# A minibinder interface on a Bacillus DUF4429 protein

An arginine sat in a loop of the target, a DUF4429 domain-containing protein from Bacillus, lending positive charge to a site that also included strands and a hydrophobic helix.

Target sequence: MKSVKLVTGKLTVDNEKVTIKPNMINRLLGKRTIDIYFEDITKVDVRKPSLFTRGVISFKFTPRTGYKKGKIGLASQDNSLIFKKKHRKFIAEVVSTIGK

Starting sequence of the 83-residue minibinder: DDPPTPDQIAAVMAAVRVLRDKYGIPKRGVTLVELTPLGDDPERAPYYRVDFLVRGDDFDIVYRIIYDRRTGRIVRRRRIRLN

Predicted structure:
Amino acid sequence: MKSVKLVTGKLTVDNEKVTIKPNMINRLLGKRTIDIYFEDITKVDVRKPSLFTRGVISFKFTPRTGYKKGKIGLASQDNSLIFKKKHRKFIAEVVSTIGK
Amino acid sequence: DDPPTPDQIAAVMAAVRVLRDKYGIPKRGVTLVELTPLGDDPERAPYYRVDFLVRGDDFDIVYRIIYDRRTGRIVRRRRIRLN
């Protein structure tokens, strides 16, 4: 299990899932902690950081049957995290671990 | 992480209202990516810079909001498209 604090929250990766935990202000804005199992992930999208811009990692996934929904907001907003250049190695490891 | 201060919350919420009122973006549709006092002394700095990321289908946009801590008003806003 490896856990790294990114810009907008913490990303934790274990042997079967990722967990996205927003930082305190983003939780105030309505973001919630979510778990996304590797088997549910259909694609991992990464925008690389540059000298002047942050990177973005997003986990596209199929919600589990019990998540029939309810309060689905902007789906890609809760499943994304912002990261800096210094996080590039960890992000590459996450992408490799998931293989999507 | 440390809990946000009342001043930080005020800046963020004022900026969220501007995104809602000017751009139709709901609170749950923004992500705070930067909250920085603009000045040499953070305690005395008159402004906060508040950057939000809004993700779209084709591109992302950073909304940069300058909040005046003394008046509680937004004094500048800028939209920066990311490709």

Nothing here was measured at the bench: structures and binding effects alike were computed. The arginine was the target's R54, and the helix carried its M24, I25, L28 and L29. All replacements were in the binder, and each variant was compared with the parent sequence, meaning the best design up to that point.

## The first strand and the loop before it

The first variant combined V12->R, L32->F and V33->F. In the binder's helix, V12 had rested against target I25 and L29. In its first strand, L32 had touched target I25 and made a backbone hydrogen bond to N26, while V33 had met target T8 and I82. Compared with the parent sequence, the replacements produced much looser predicted binding. No reliable pose emerged, so crowding by the rings or a charge against hydrophobic residues could only be suspected.

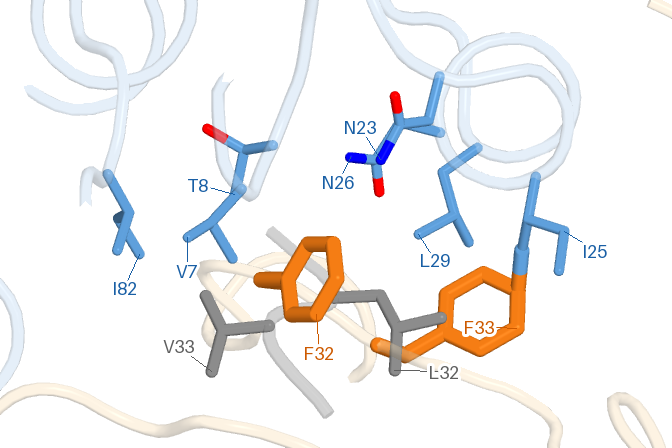
L32->F and V33->F near target T8, I25, N26 and I82, with old side chains gray, new ones orange and target residues blue. Here and below, any dashes link polar atoms that lie close in one sampled model; a bond that most other predictions lack is treated as absent in the text.

Next came K27->N, R28->K and E34->A. The binder's loop residues K27 and R28 had, respectively, touched target L29 and made a backbone hydrogen bond to target K31; strand residue E34 had formed a salt bridge with target R54. The variant's predicted affinity decreased. K28 kept the backbone bond, but N27 and A34 scarcely reached the target. The lost packing and charge pairing were both plausible causes.

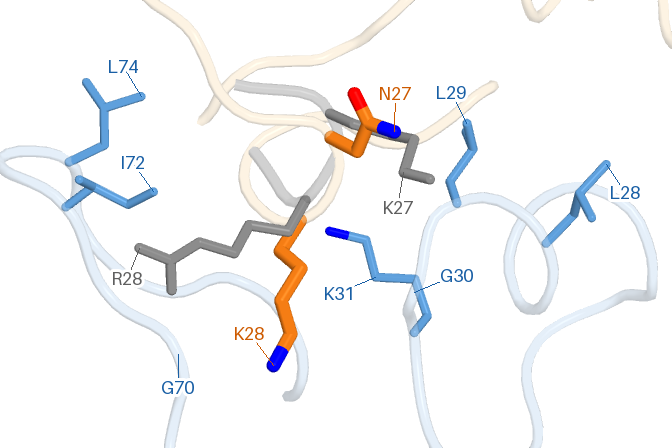
R28->K and K27->N near target L29, K31 and L74.

Another variant carried R28->H, G29->H and R55->T. Beside R28 and its bond to target K31, G29 had only grazed the surface, whereas second-strand R55 had hydrogen-bonded to target S58, S80 and Q77. The prediction was a worse binder. H29 gained a backbone bond to target Q77, but the bonds from positions 28 and 55 disappeared, probably outweighing that gain.

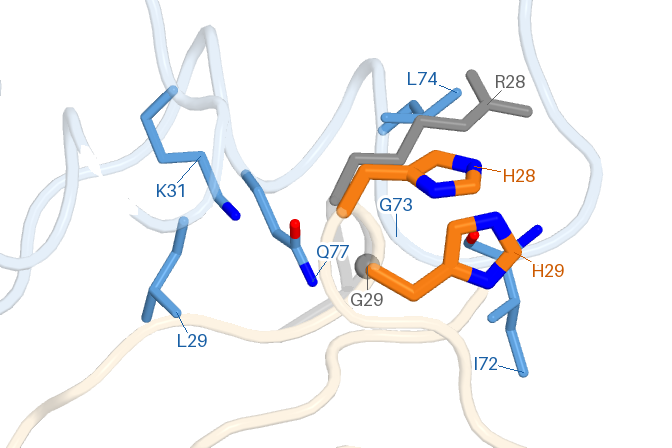
R28->H and G29->H near target K31, L74 and Q77.

## The second strand and its surroundings

D1->E and R55->Q changed the binder's first residue, which had touched target M24, and the arginine bonded to target S58, S80 and Q77. Together they produced roughly equivalent predicted binding. E1 added contacts, including a salt bridge with target R27, and Q55 still hydrogen-bonded to both serines, suggesting that a neutral polar group could serve there. The parent sequence was kept.

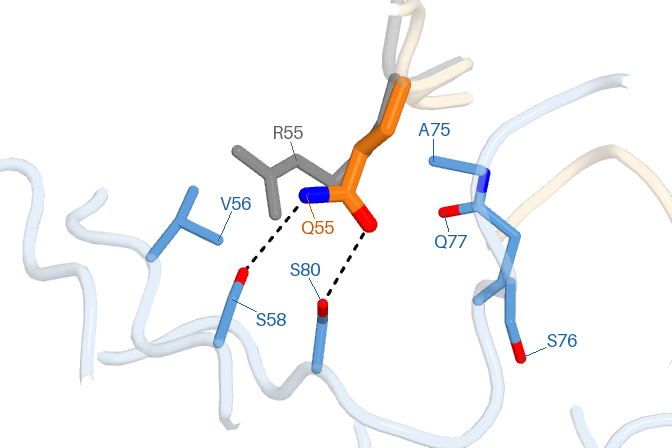
R55->Q near target S58, Q77 and S80.

L53->V, D60->N and L82->H spanned three binder strands. L53 had lain against target I82, D60 had paired with target R47, and L82 had only brushed target R47 and T53. Predicted affinity increased, and this variant became the parent sequence. V53 kept its contact, H82 settled against target T53, and binder D58 took over the salt bridge. Binder F59 also reached target V56 and I82. The added packing may have outweighed the hydrogen bonds lost by binder R55, although no single replacement could be credited.

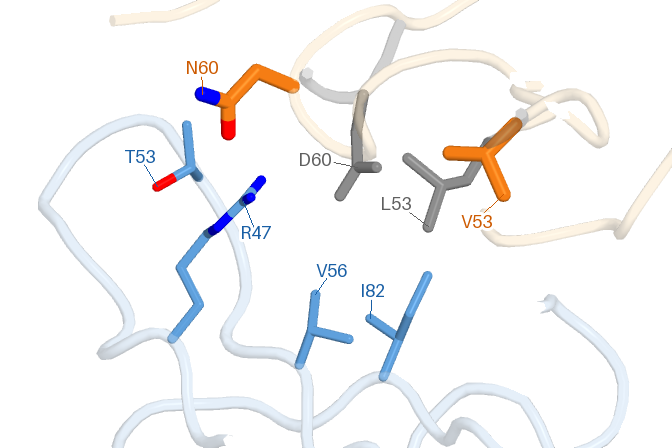
L53->V and D60->N near target R47, V56 and I82.

## Position 32 and the binder's loops

I9->T, L32->F and D58->G altered a helix residue touching target L28, the strand residue against target I25, and the loop partner of target R47. This was predicted to be a better binder, and all three were carried forward. F32 preserved the leucine's contacts, while T9 and G58 largely let go. Binder V16 now met target L29, and F59 made a backbone bond to target R47. Glycine's flexibility may have helped that loop adjust.

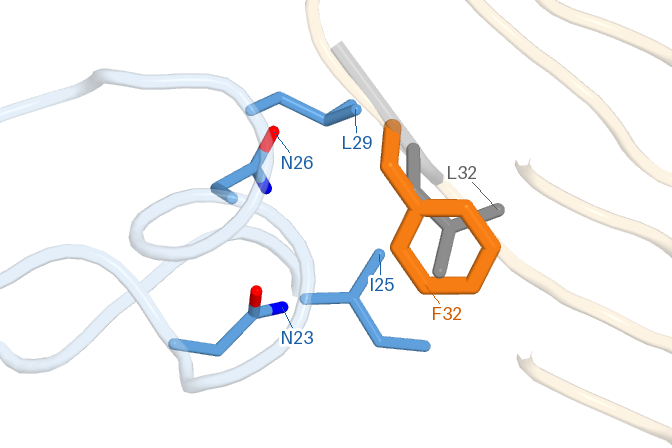
L32->F near target I25, N26 and L29.

F32->M, F52->Y and G56->P followed. F32 had contacted target I25 and N26, second-strand F52 had grazed target L29, and loop residue G56 had lacked a steady partner. The replacements produced looser predicted binding. In a shifted pose, M32 lay against target T8, S80, L81 and I82, Y52 reached target L29, and P56 remained unengaged. Losing contacts elsewhere, including binder R28's bond to target K31, may have cost more than these gains returned.

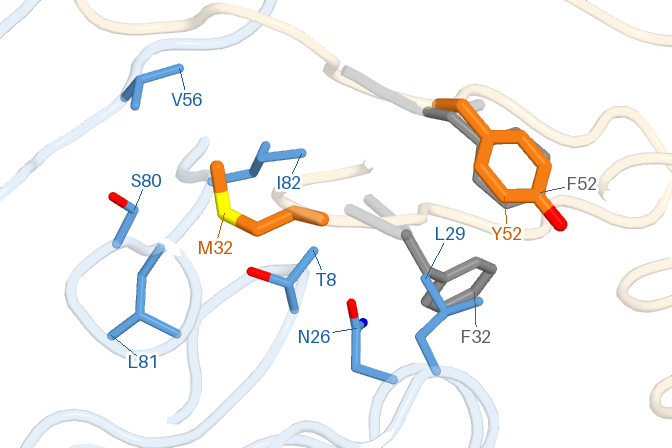
F32->M and F52->Y near target T8, L29, S80 and I82, with the old binder laid onto the new pose.

D1->H and R28->L removed two loop charges. In this parent sequence, D1 had contacted target M24 and paired with target R27, while R28 had bonded to target K31. Predicted affinity decreased sharply. The binder moved, H1 hydrogen-bonded to target K21, and L28 only skimmed target L29 and L74. Losing two polar attachments together was a possible explanation.

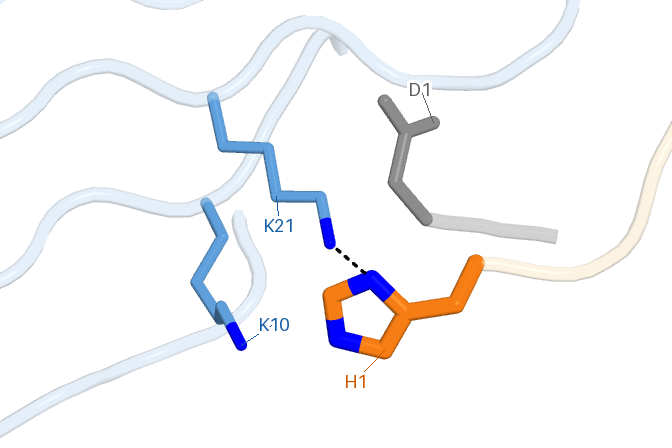
D1->H near target K10 and K21, with the old binder laid onto the new pose.

F32->W and D57->Q changed the ring against target I25 and a loop residue without a steady contact. The prediction was a much worse binder. Q57 remained free, but W32 touched target T8, I20, P22, N26, S80 and L81 in a shifted pose. Binder P4, V16 and R28 lost contacts, suggesting that the large ring was accommodated at the expense of the wider interface.

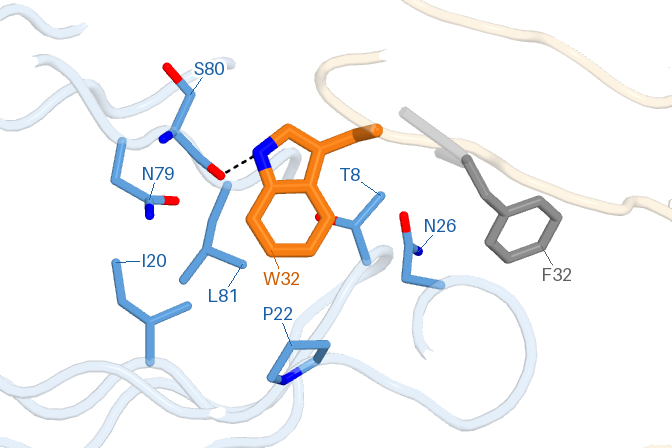
F32->W near target T8, I20, P22 and S80, with the old binder laid onto the new pose.

R28->I, V30->Y and V54->A replaced both loop residues that had made backbone bonds to target K31, plus a strand residue with no steady partner. They produced looser predicted binding. The pose changed, I28 and A54 made no lasting contact, and Y30 hardly reached target K31. Although binder T31 picked up a bond to that lysine, the new side chains may have disfavored the loop's earlier fit.

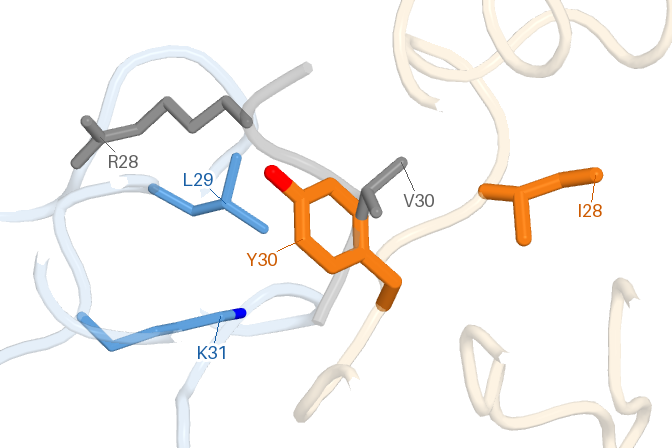
V30->Y and R28->I near target L29 and K31, with the old binder laid onto the new pose.

F32->Y, V33->F and F59->A came together. F32 had rested on target I25, V33 on target R54, and F59 on target V56, S80 and I82. Predicted affinity decreased greatly, and the binder could not be placed with confidence. The first variant had also contained V33->F and lacked a reliable pose, which cast suspicion on a bulky ring there without isolating it.

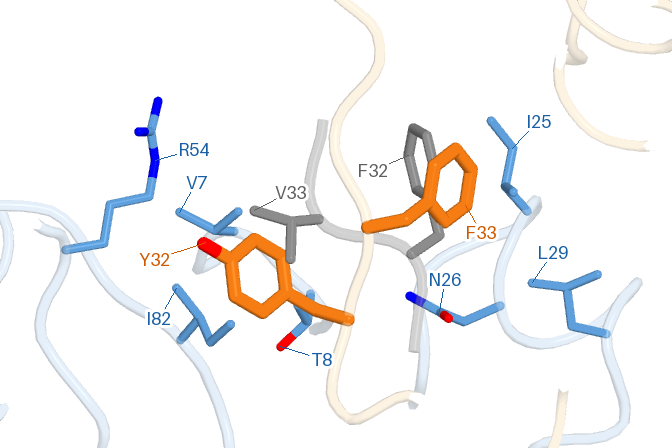
F32->Y and V33->F near target I25, R54 and I82, with the variant laid onto the earlier design's pose.

F32->G and H82->W removed the ring touching target I25 and enlarged the one touching target T53. The result was a better predicted binder and the new parent sequence. G32 made little contact, while W82 lay against target T53 and R54. The binder shifted, bringing its P4 and V12 onto target L28 and its Q8 onto target I25, though some earlier contacts disappeared. Glycine may have allowed this seating, and tryptophan's broad face can suit an arginine, but their contributions were not separated.

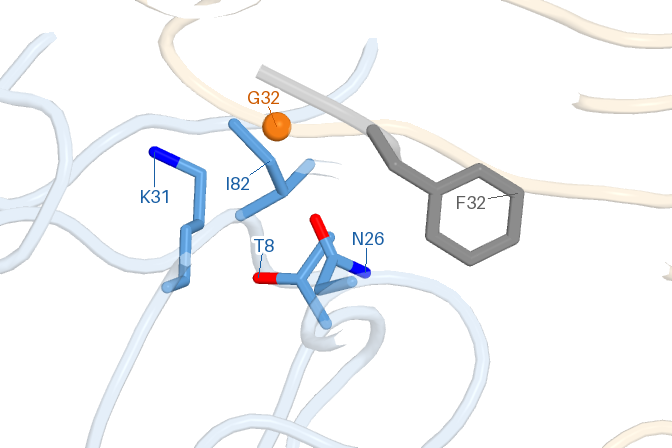
F32->G near target T8, N26, K31 and I82, with the old binder laid onto the new pose.

## The helix and the rim of the interface

V12->I, G29->N and F59->M changed a helix residue on target L28 and two loop residues that now only brushed target Q77 and R47, respectively. They produced about equivalent predicted binding and were not retained. I12 reached both target I25 and L28, while N29 and M59 remained largely unengaged. The helix apparently had room for a slightly larger hydrophobic group.

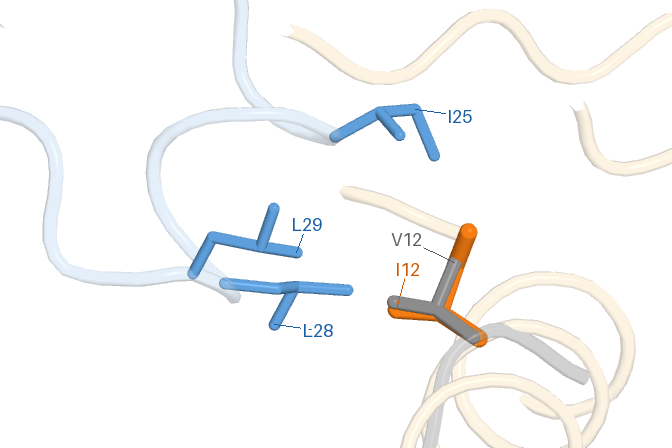
V12->I near target I25, L28 and L29.

The next variant carried K27->E, G32->A and G58->Q. K27 had touched target L29 and made a backbone bond to target Q77; both glycines had made only glancing contact. Predicted affinity was roughly maintained, and the parent sequence stayed. E27 still met target L29, A32 reached target S80 and I82, and Q58 had no steady partner. These gains may have balanced losses such as binder W82's contact with target T53.

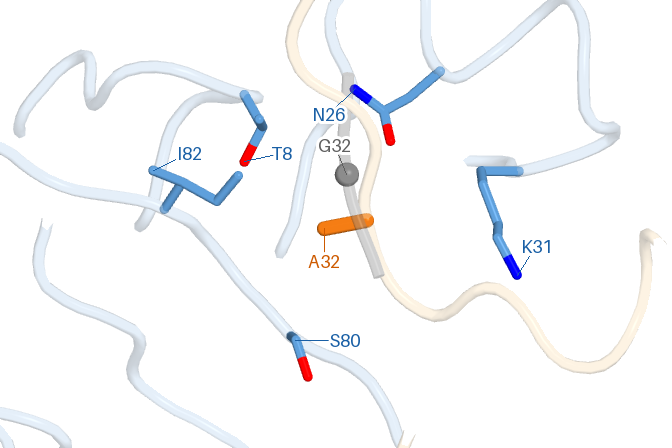
G32->A near target T8, S80 and I82.

D1->M and W82->Q changed the residue on target M24 and the ring on target T53 and R54. The change was predicted to be about neutral and was not carried forward. M1 kept its contact, while Q82 touched target T53 and made a backbone bond to target R47. Tryptophan therefore seemed dispensable.

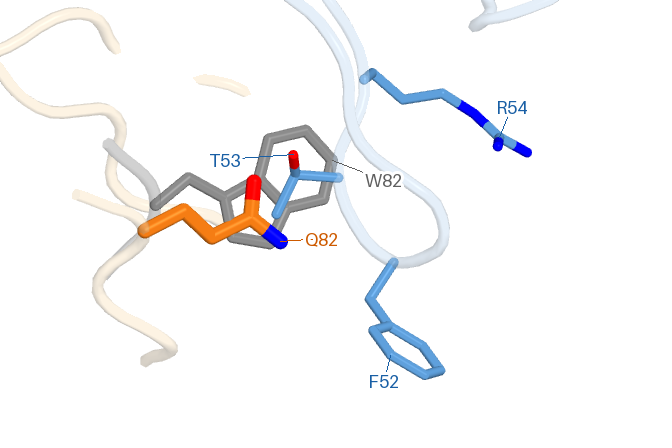
W82->Q near target F52, T53 and R54.

D1->H and P4->H altered the binder's N-terminal loop, where both residues had touched target M24 and P4 had also met target I25 and L28. The pair produced essentially equivalent predicted binding, leaving the parent sequence in place. Neither histidine held a steady contact, although binder V12 gained one with target I25. The loop's contacts apparently mattered little, hinting that R28->L had been the costlier half of the earlier D1->H variant, albeit in another parent sequence.

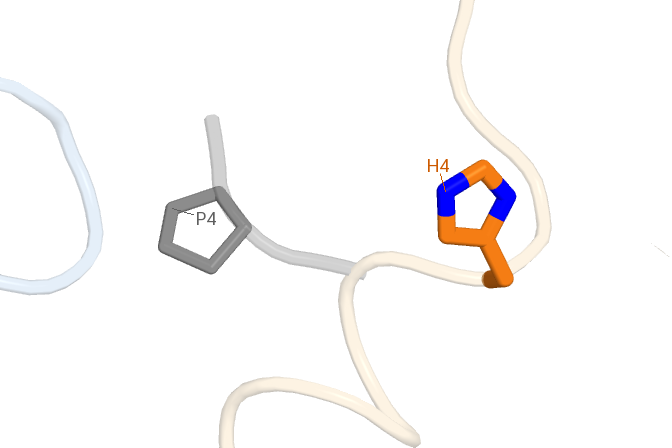
P4->H, with the old binder laid onto the new pose and no target residue close enough to be drawn.

## The strand facing the target's R54

M13->T, V16->A and E34->R were combined. In the helix, M13 had touched target L28 and V16 had grazed target L29; E34 had lain against target V7 and paired with target R54. Predicted affinity decreased markedly. T13 and A16 held no steady contacts, and R34 sat near the target's positive R54 and K84. Repulsion probably compounded the loss of hydrophobic packing.

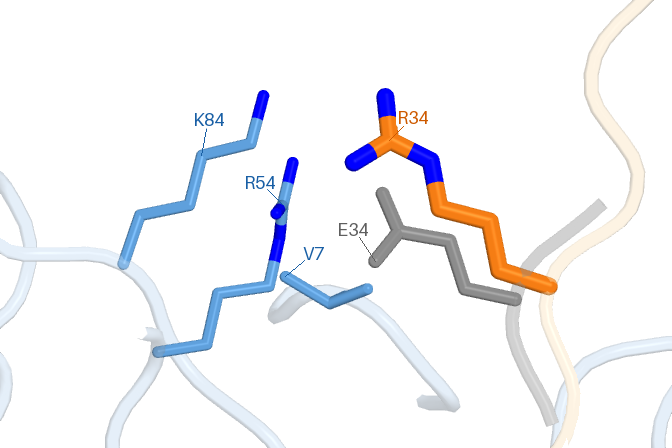
E34->R near target V7, R54 and K84.

V30->T and E34->K changed the loop residue contacting target L29 and K31, and the same glutamate beside target V7 and R54. The prediction was a far worse binder. T30 kept its backbone bond but lost its packing against target L29, while K34 still touched target V7 but could form no salt bridge with R54. Charge reversal was again a likely cause, though the more polar threonine may have contributed.

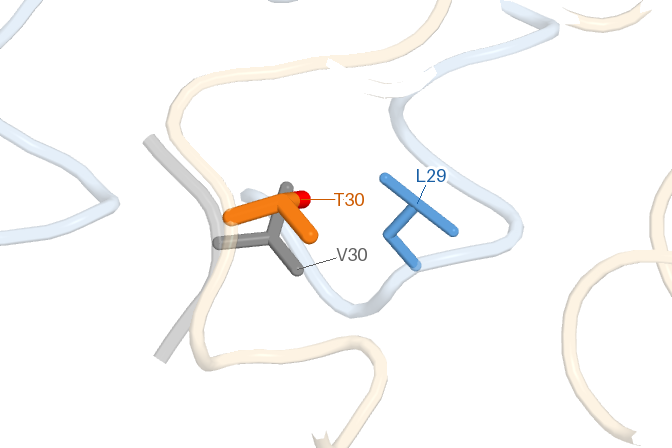
V30->T near target L29.

## What this target wanted from a binder

The best design was the variant that introduced F32->G and H82->W. Relative to the start, it carried I9->T, L32->G, L53->V, D58->G, D60->N and L82->W, and it was predicted to bind far better, with a confidently modelled interface.

Final sequence: DDPPTPDQTAAVMAAVRVLRDKYGIPKRGVTGVELTPLGDDPERAPYYRVDFVVRGDGFNIVYRIIYDRRTGRIVRRRRIRWN

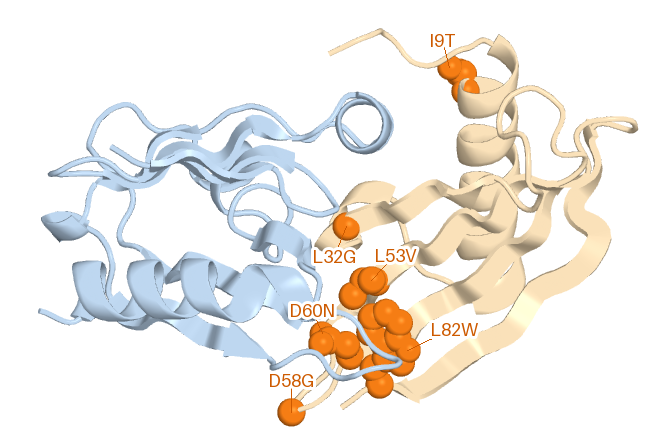
The whole final complex, with the target pale blue, the binder pale orange and side chains that differ from the start as orange spheres.

The predictions favored a binder that covered the target's I25, L28 and L29 with mostly hydrophobic side chains, here V12, M13, V30, V33 and L35, and set a hydrophobic residue such as V53 against target I82. Backbone hydrogen bonds from the binder's 27–33 segment to target N26, K31 and Q77 accompanied that packing. The clearest side-chain preference was for glutamate at binder position 34, opposite target R54: every variant replacing it fared worse, especially those with a positive charge there, although each carried other changes.

In the final pose, the predictions accepted glycine or alanine at binder position 32. Size alone was no rule, since phenylalanine had appeared in an earlier improvement, whereas methionine, tyrosine and tryptophan appeared only in poorer variants. The predictions also favored keeping binder R28 and avoiding phenylalanine at position 33, again on the evidence of combined replacements. There was more freedom at the binder's edges, where position 82 could be aromatic or polar and the N-terminal loop tolerated quite different side chains.